User: The target is a bacterial HigA family addiction module antidote protein.

Target sequence: MRKHTPIHPGETLNEDFLKPLKMSARALAAHIDVPANRITRIVKGETAITADTAVRLEQAFGVSAKVWLGLQAQYELIKTLAATKGRKKIKPLLAA

Starting minibinder: SKADLLQFVRVWPEILLKAYGGDAADFDYDELVEIVNTLDEDEALYRITEEMRRFRRERRRRR

Co-folded model of the target and the binder:
């Protein structure tokens, strides 16, 4: 059974969009009208893709904001599950 | 949604063709579409990004 490794959406943005298109993070930031450091921090995996950024990326690349936000949520969930693997199980409050 | 995932998958061949030309022919678009159609949305999303990572690693090893 294969275990998922977390993949930050900044890696996807940088490696699968920016680098193939020979576009810098600063050029993307200028194109979508955000501060350059917003994109560079996302690409470095230092900050999350927010909803505002996701909507702008949808306009720029045609990939739904929901996909960008889904990548972010999936990254956070996979990372958390790995970090809490030995945690004591929480008792359900609801039957079924 | 699956529609959003198909849109994501379709953008990638356009980027690869623009960036790499003939080398983009090595990209298996049909495999990604099958992933979207056969797996639940969360697993499909992960598998698509993993396949993109695999393609990048294989491409770097060739050049």

Reply: All structures and outcomes here are computed predictions, not measurements.

User: What happens with leucine in place of the binder's Phe8 and lysine in place of its Glu43?

Reply: Phe8, in helix 1, packs against target Phe17, Val63 and Val67; Glu43, in helix 3, hydrogen-bonds to target His4. The variant ranks far lower, with no reliable pose. Lost aromatic bulk or the reversed charge could be responsible.

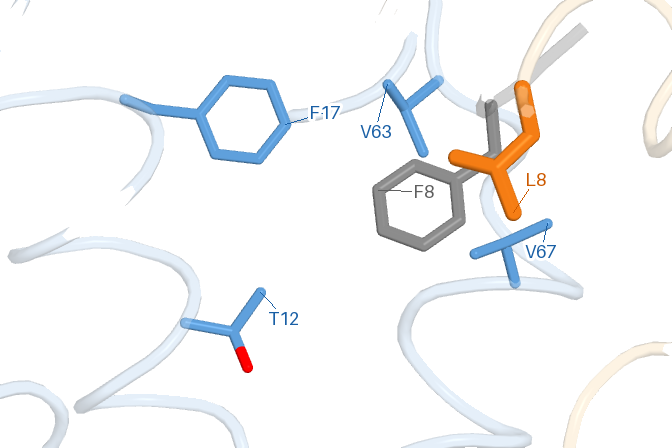
Leucine (orange) replaces Phe8 (gray) near target Phe17, Val63 and Val67 (blue). Here and below, any dashes link polar atoms that lie close in one sampled model; only those that persist from model to model count as bonds in the text.

User: And isoleucine in place of Leu45, with valine in place of Tyr46?

Reply: In helix 3, Leu45 touches target Gly70 and Leu71. Tyr46 touches target His4, Ile7, Gln74 and Ile78 and hydrogen-bonds to the target's Thr5 backbone. This ranks lower. Isoleucine keeps leucine's partners, but valine reaches only His4 and Gln74, suggesting it is too short.

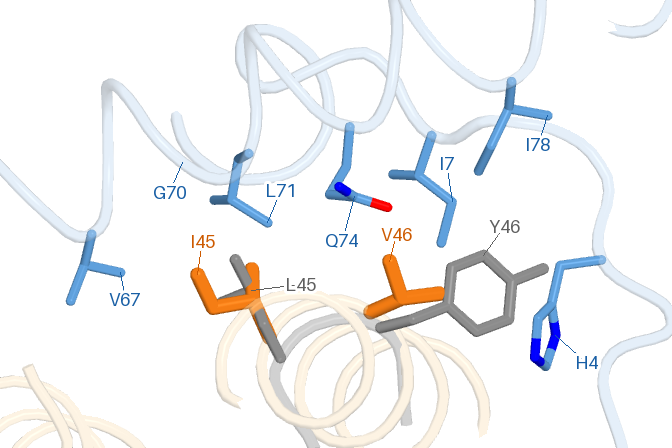
Isoleucine and valine replace Leu45 and Tyr46 near target His4, Leu71 and Gln74.

User: Methionine in place of Tyr20, and lysine in place of Arg53?

Reply: Tyr20, in helix 1, grazes target Pro20; Arg53, in helix 3, touches target Ile7 and salt-bridges to Glu11. The pair ranks far lower. No dependable pose emerges, leaving the cause unclear.

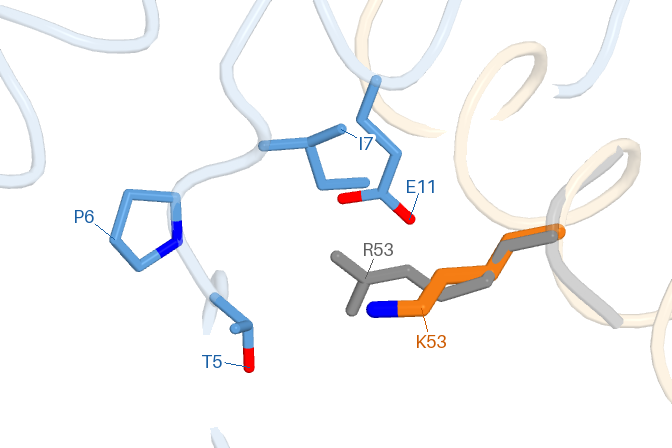
Lysine replaces Arg53 near target Ile7 and Glu11.

User: What about isoleucine in place of Asp42 and aspartate in place of Glu43?

Reply: Asp42's backbone hydrogen-bonds to target Gln74, and Glu43 bonds to target His4. This variant ranks far lower and cannot be placed confidently. The shorter acid may miss His4, or isoleucine may disturb helix 3.

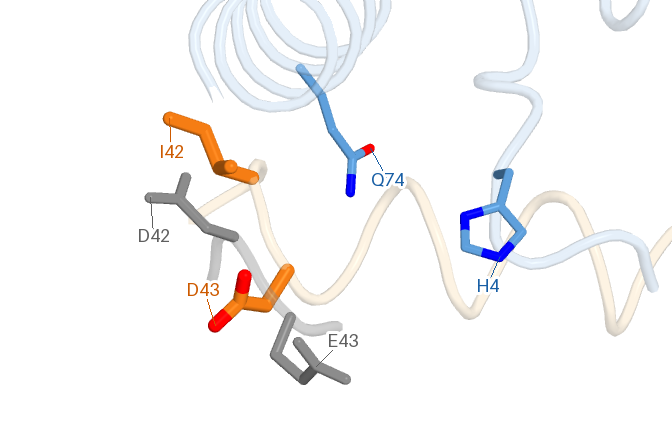
Isoleucine and aspartate replace Asp42 and Glu43 near target His4 and Gln74.

User: Methionine in place of Leu5, with phenylalanine in place of Tyr46?

Reply: Leu5, in helix 1, brushes target Val67, while Tyr46 bonds to the target's Thr5 backbone. The ranking is far lower, the pose uncertain. Phenylalanine lacks tyrosine's hydroxyl, a plausible cause, though methionine may contribute.

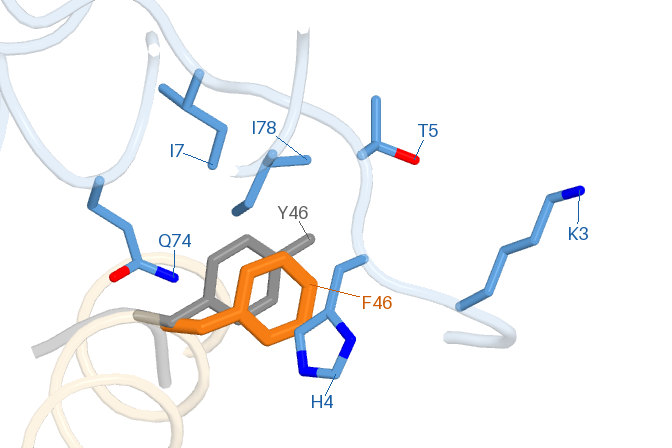
Phenylalanine replaces Tyr46 near target His4, Thr5 and Ile7.

User: Aspartate in place of Glu50, with lysine in place of Arg53?

Reply: Glu50, in helix 3, skims target Ile7, and Arg53 pairs with target Glu11. This ranks about the same. Aspartate makes no lasting contact, while lysine loses Ile7 but keeps the salt bridge. Positive charge may suffice here, casting suspicion on the earlier methionine at binder position 20.

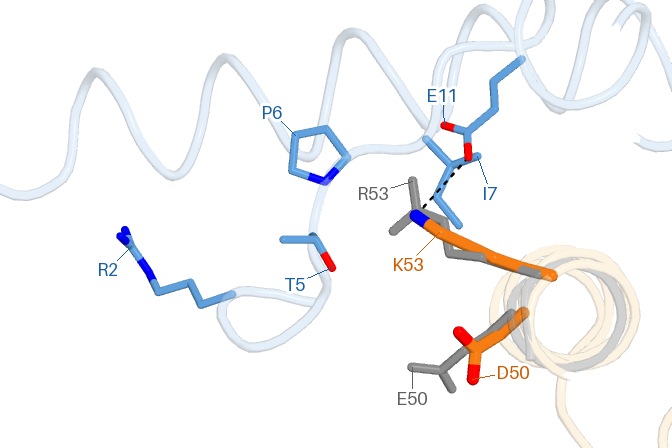
Aspartate and lysine replace Glu50 and Arg53 near target Ile7 and Glu11.

User: How about tryptophan in place of Phe8 and lysine in place of Met52?

Reply: Phe8 meets target Phe17, Val63 and Val67; Met52, in helix 3, rests against target Asp16. The rank hardly moves. Tryptophan trades target Phe17 for Leu71 and lysine still touches Asp16, so the packing seems comparable.

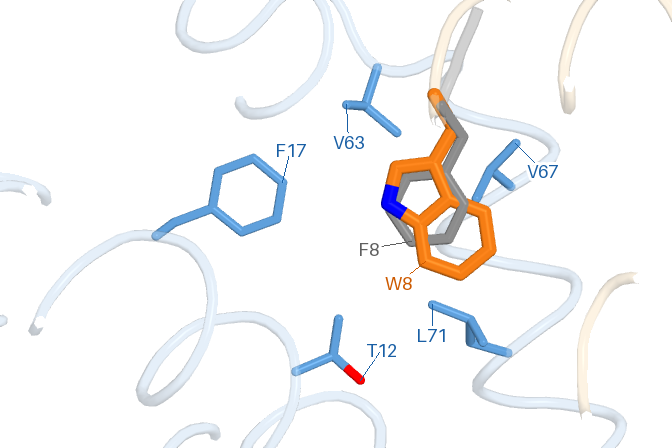
Tryptophan replaces Phe8 near target Val63, Val67 and Leu71.

User: Leucine in place of Phe8, with aspartate in place of Glu50?

Reply: Phe8 covers the target's hydrophobic patch around Val63, whereas Glu50 scarcely reaches target Ile7. The variant ranks lower, without a trustworthy pose. Since this aspartate is tolerated in another pairing, losing the ring is the likelier cause.

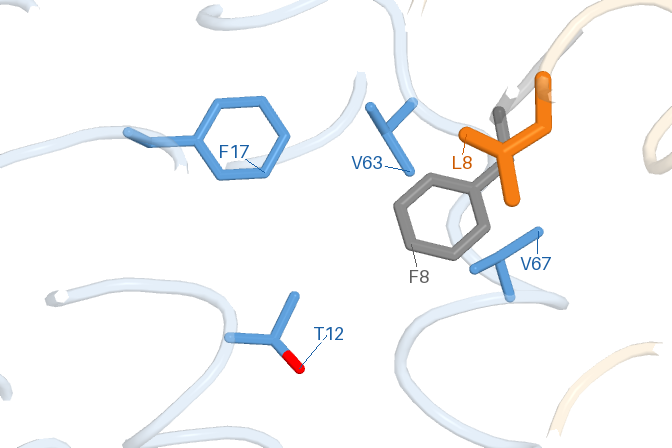
Leucine replaces Phe8 beside target Phe17, Val63 and Val67.

User: Isoleucine in place of Lys18, and asparagine in place of Glu50?

Reply: Lys18, in helix 1, lies against target Leu21, and Glu50 grazes target Ile7. The result is roughly a tie. Both contacts persist, suggesting neither charge matters much.

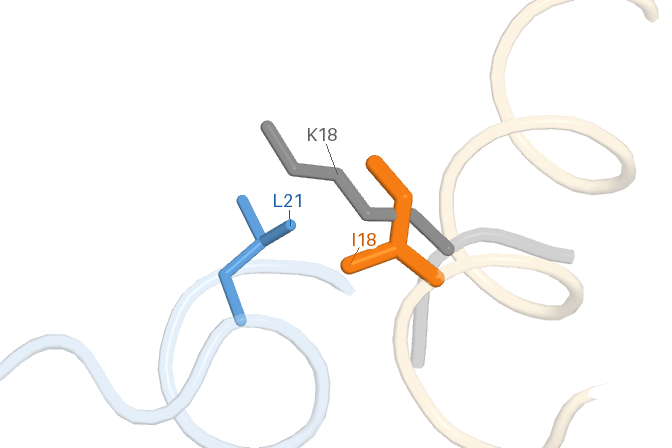
Isoleucine replaces Lys18 near target Leu21.

User: Glutamate in place of Asp4, with phenylalanine in place of Tyr46?

Reply: Asp4, in helix 1, touches target Ser64; Tyr46 bonds to the target's Thr5 backbone. This ranks far lower, with no convincing pose. Both variants with this phenylalanine fall sharply, implicating the hydroxyl, although neither isolates it.

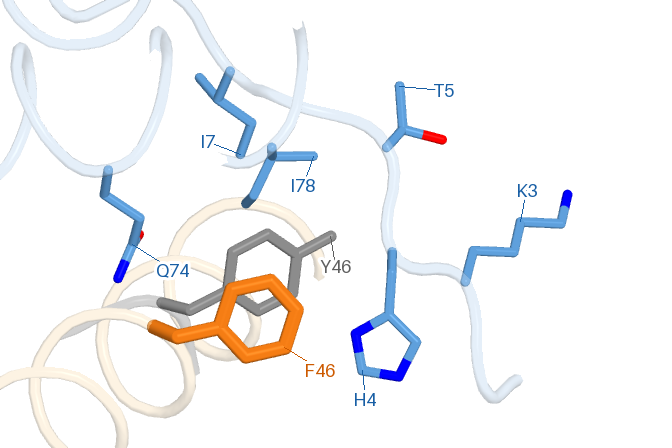
Phenylalanine replaces Tyr46 near target Thr5, Gln74 and Ile78.

User: Phenylalanine in place of Tyr20, and arginine in place of Glu50?

Reply: The original residues only brush target Pro20 and Ile7, respectively. The ranking is essentially unchanged. Phenylalanine has no stable contact, and arginine packs against Ile7 as binder Tyr46 loses it, perhaps an even exchange.

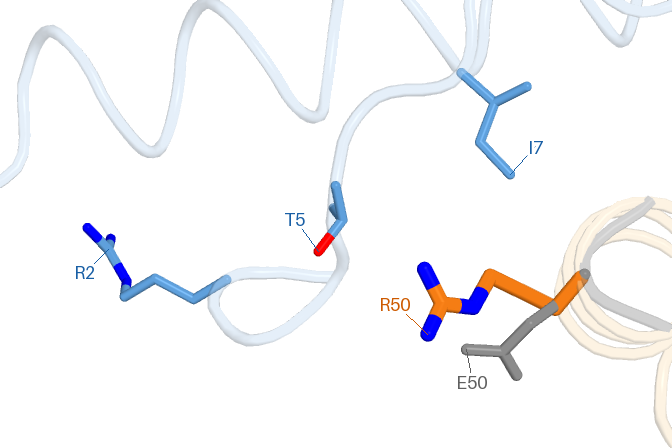
Arginine replaces Glu50 near target Arg2, Thr5 and Ile7.

User: Arginine in place of Pro13, with lysine in place of Glu31?

Reply: Neither Pro13, in helix 1, nor Glu31, in helix 2, steadily touches the target. The variant ranks far higher and replaces the start as the best design so far. The new residues make no steady contact either, although binder Trp12 gains a hydrogen bond to the target's Asp16 backbone. Proline disrupts helices, so removing it may stabilize helix 1, but lysine's share cannot be separated.

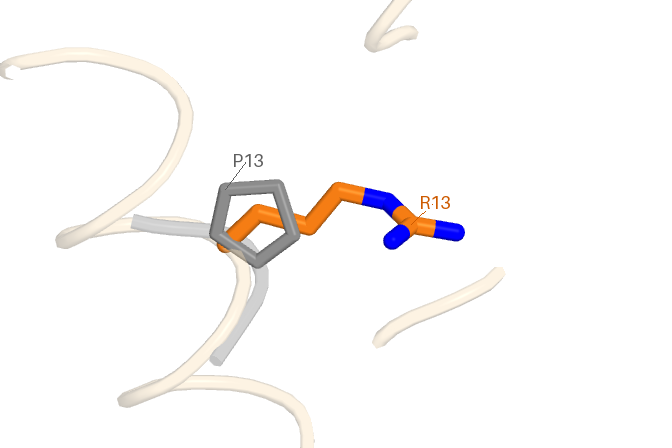
Arginine replaces Pro13, with no target residue close enough to draw.

User: On that design, leucine in place of both Trp12 and Glu50?

Reply: Trp12, in helix 1, packs against target Asp16 and bonds to its backbone; Glu50 skims target Ile7. This ranks higher, so both mutations join the best design so far. Leu12 and binder Val11 now pack against target Phe17, while Leu50 only grazes Ile7. Better hydrophobic packing around Phe17 may outweigh the lost bond.

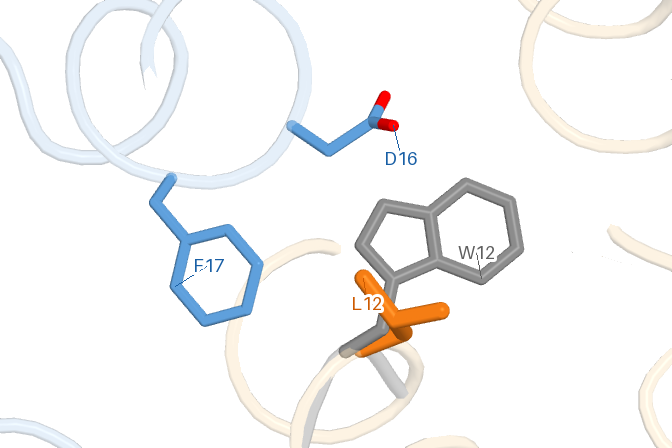
Leucine replaces Trp12 near target Asp16 and Phe17.

User: Isoleucine in place of Ala19, and histidine in place of Leu45?

Reply: Ala19, in helix 1, touches target Pro20; Leu45 meets target Gly70, Leu71 and Gln74. Against the best design so far, this ranks far lower. Isoleucine adds target Leu21, and histidine loses Gln74. A polar ring may suit this largely nonpolar spot poorly, or isoleucine may crowd its neighbors.

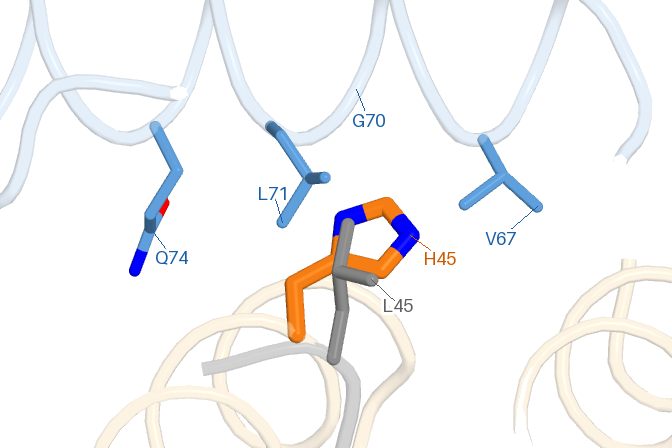
Histidine replaces Leu45 near target Gly70, Leu71 and Gln74.

User: Leucine in place of Val11, with glutamine in place of Leu12?

Reply: Both helix 1 residues touch target Phe17, and Val11 also meets target Val63. The pair ranks lower. Leu11 shifts from Phe17 to target Gly62, while glutamine keeps Phe17 and bonds to the target's Asp16 backbone. Poorer hydrophobic cover for Phe17 may be the cost; binder Arg60 also approaches the like-charged target Lys19.

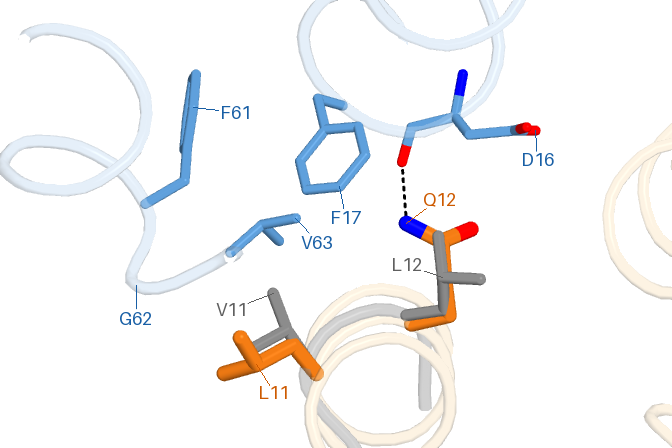
Leucine and glutamine replace Val11 and Leu12 near target Asp16, Phe17 and Val63.

User: Histidine in place of Gln7, and leucine in place of Thr49?

Reply: Gln7, in helix 1, hydrogen-bonds to the target's Gly62 backbone; Thr49, in helix 3, lightly touches target Ile7, Thr12 and Leu71. The variant ranks about level. Histidine keeps the bond and leucine packs against those neighbors, but lost contacts at binder Phe8 and Leu45 may offset that.

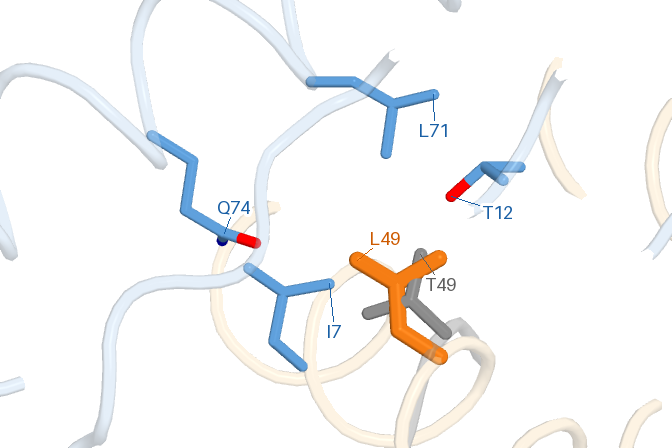
Leucine replaces Thr49 near target Ile7, Thr12 and Leu71.

User: Serine in place of Thr49, with glutamine in place of Arg56?

Reply: Thr49 makes only those glancing contacts, while Arg56, in helix 3, salt-bridges to target Glu11 and Asp16. The rank stays much the same. Serine behaves like threonine, and glutamine hydrogen-bonds to target Asp16 and the Glu15 backbone. Binder Arg53 gains a salt bridge to Asp16, possibly compensating.

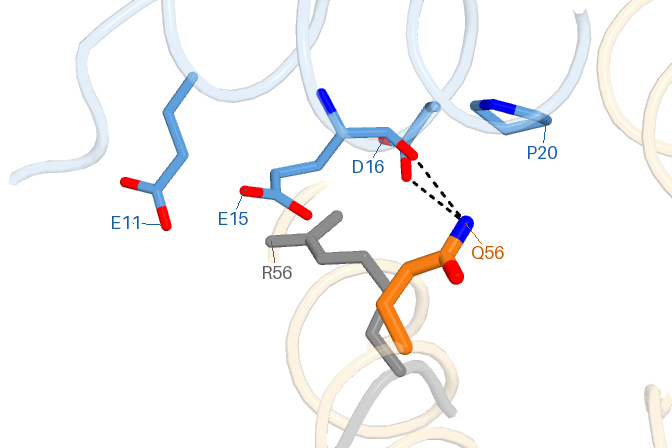
Glutamine replaces Arg56 near target Glu11, Glu15 and Asp16.

User: Tyrosine in place of Phe8, and leucine in place of Lys18?

Reply: Phe8 now touches target Thr12, Phe17, Val63 and Val67, and Lys18 just brushes target Leu21. This ranks about equally. Leucine keeps that light touch, and tyrosine retains all but Thr12, consistent with a site that accepts various aromatic rings.

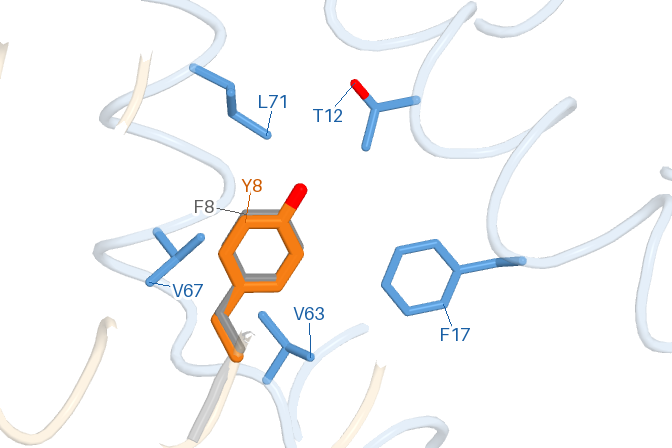
Tyrosine replaces Phe8 near target Phe17, Val63 and Val67.

User: Glutamine in place of Glu43, with asparagine in place of Arg53?

Reply: Glu43 bonds to target His4; Arg53 touches target Ile7 and pairs with Glu11. The variant ranks lower. Glutamine loses the hydrogen bond and asparagine only grazes arginine's partners, so removing either charge could explain the drop.

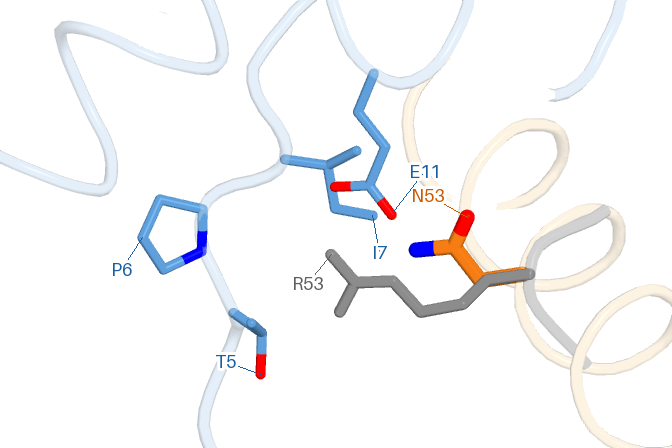
Asparagine replaces Arg53 near target Ile7 and Glu11.

User: Which design is best overall, and what does this target want?

Reply: The best carries Leu12, Arg13, Lys31 and Leu50. It ranks far higher than the start, with a confidently predicted interface.

Final sequence: SKADLLQFVRVLREILLKAYGGDAADFDYDKLVEIVNTLDEDEALYRITLEMRRFRRERRRRR

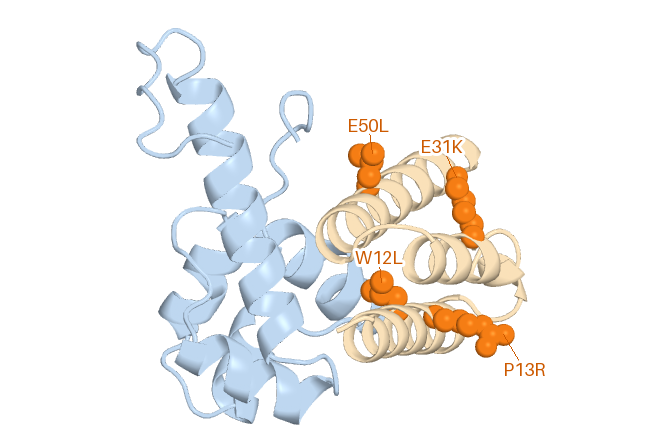
The final complex shows the target in pale blue, the binder in pale orange and the mutated side chains as orange spheres.

The predictions favor an interface built from helices 1 and 3. In helix 1, they favor an aromatic residue at position 8 against target Val63 and Val67, with hydrophobic Val11, Leu12 and Ile15 around target Phe17. The largest gain comes with Arg13 and Lys31, away from the interface, possibly through a steadier fold.

In helix 3, they favor Leu45 against target Gly70 and Leu71, Tyr46 bonding to the target's Thr5 backbone, Glu43 reaching target His4, and a positive residue at 53 for target Glu11. Binder positions 18, 49 and 50 tolerate variety.

They disfavor leucine at binder position 8, phenylalanine or valine at 46 and, more tentatively, glutamine at 12, histidine at 45 and asparagine at 53. Because every mutation comes paired with another, each of these preferences remains an inference.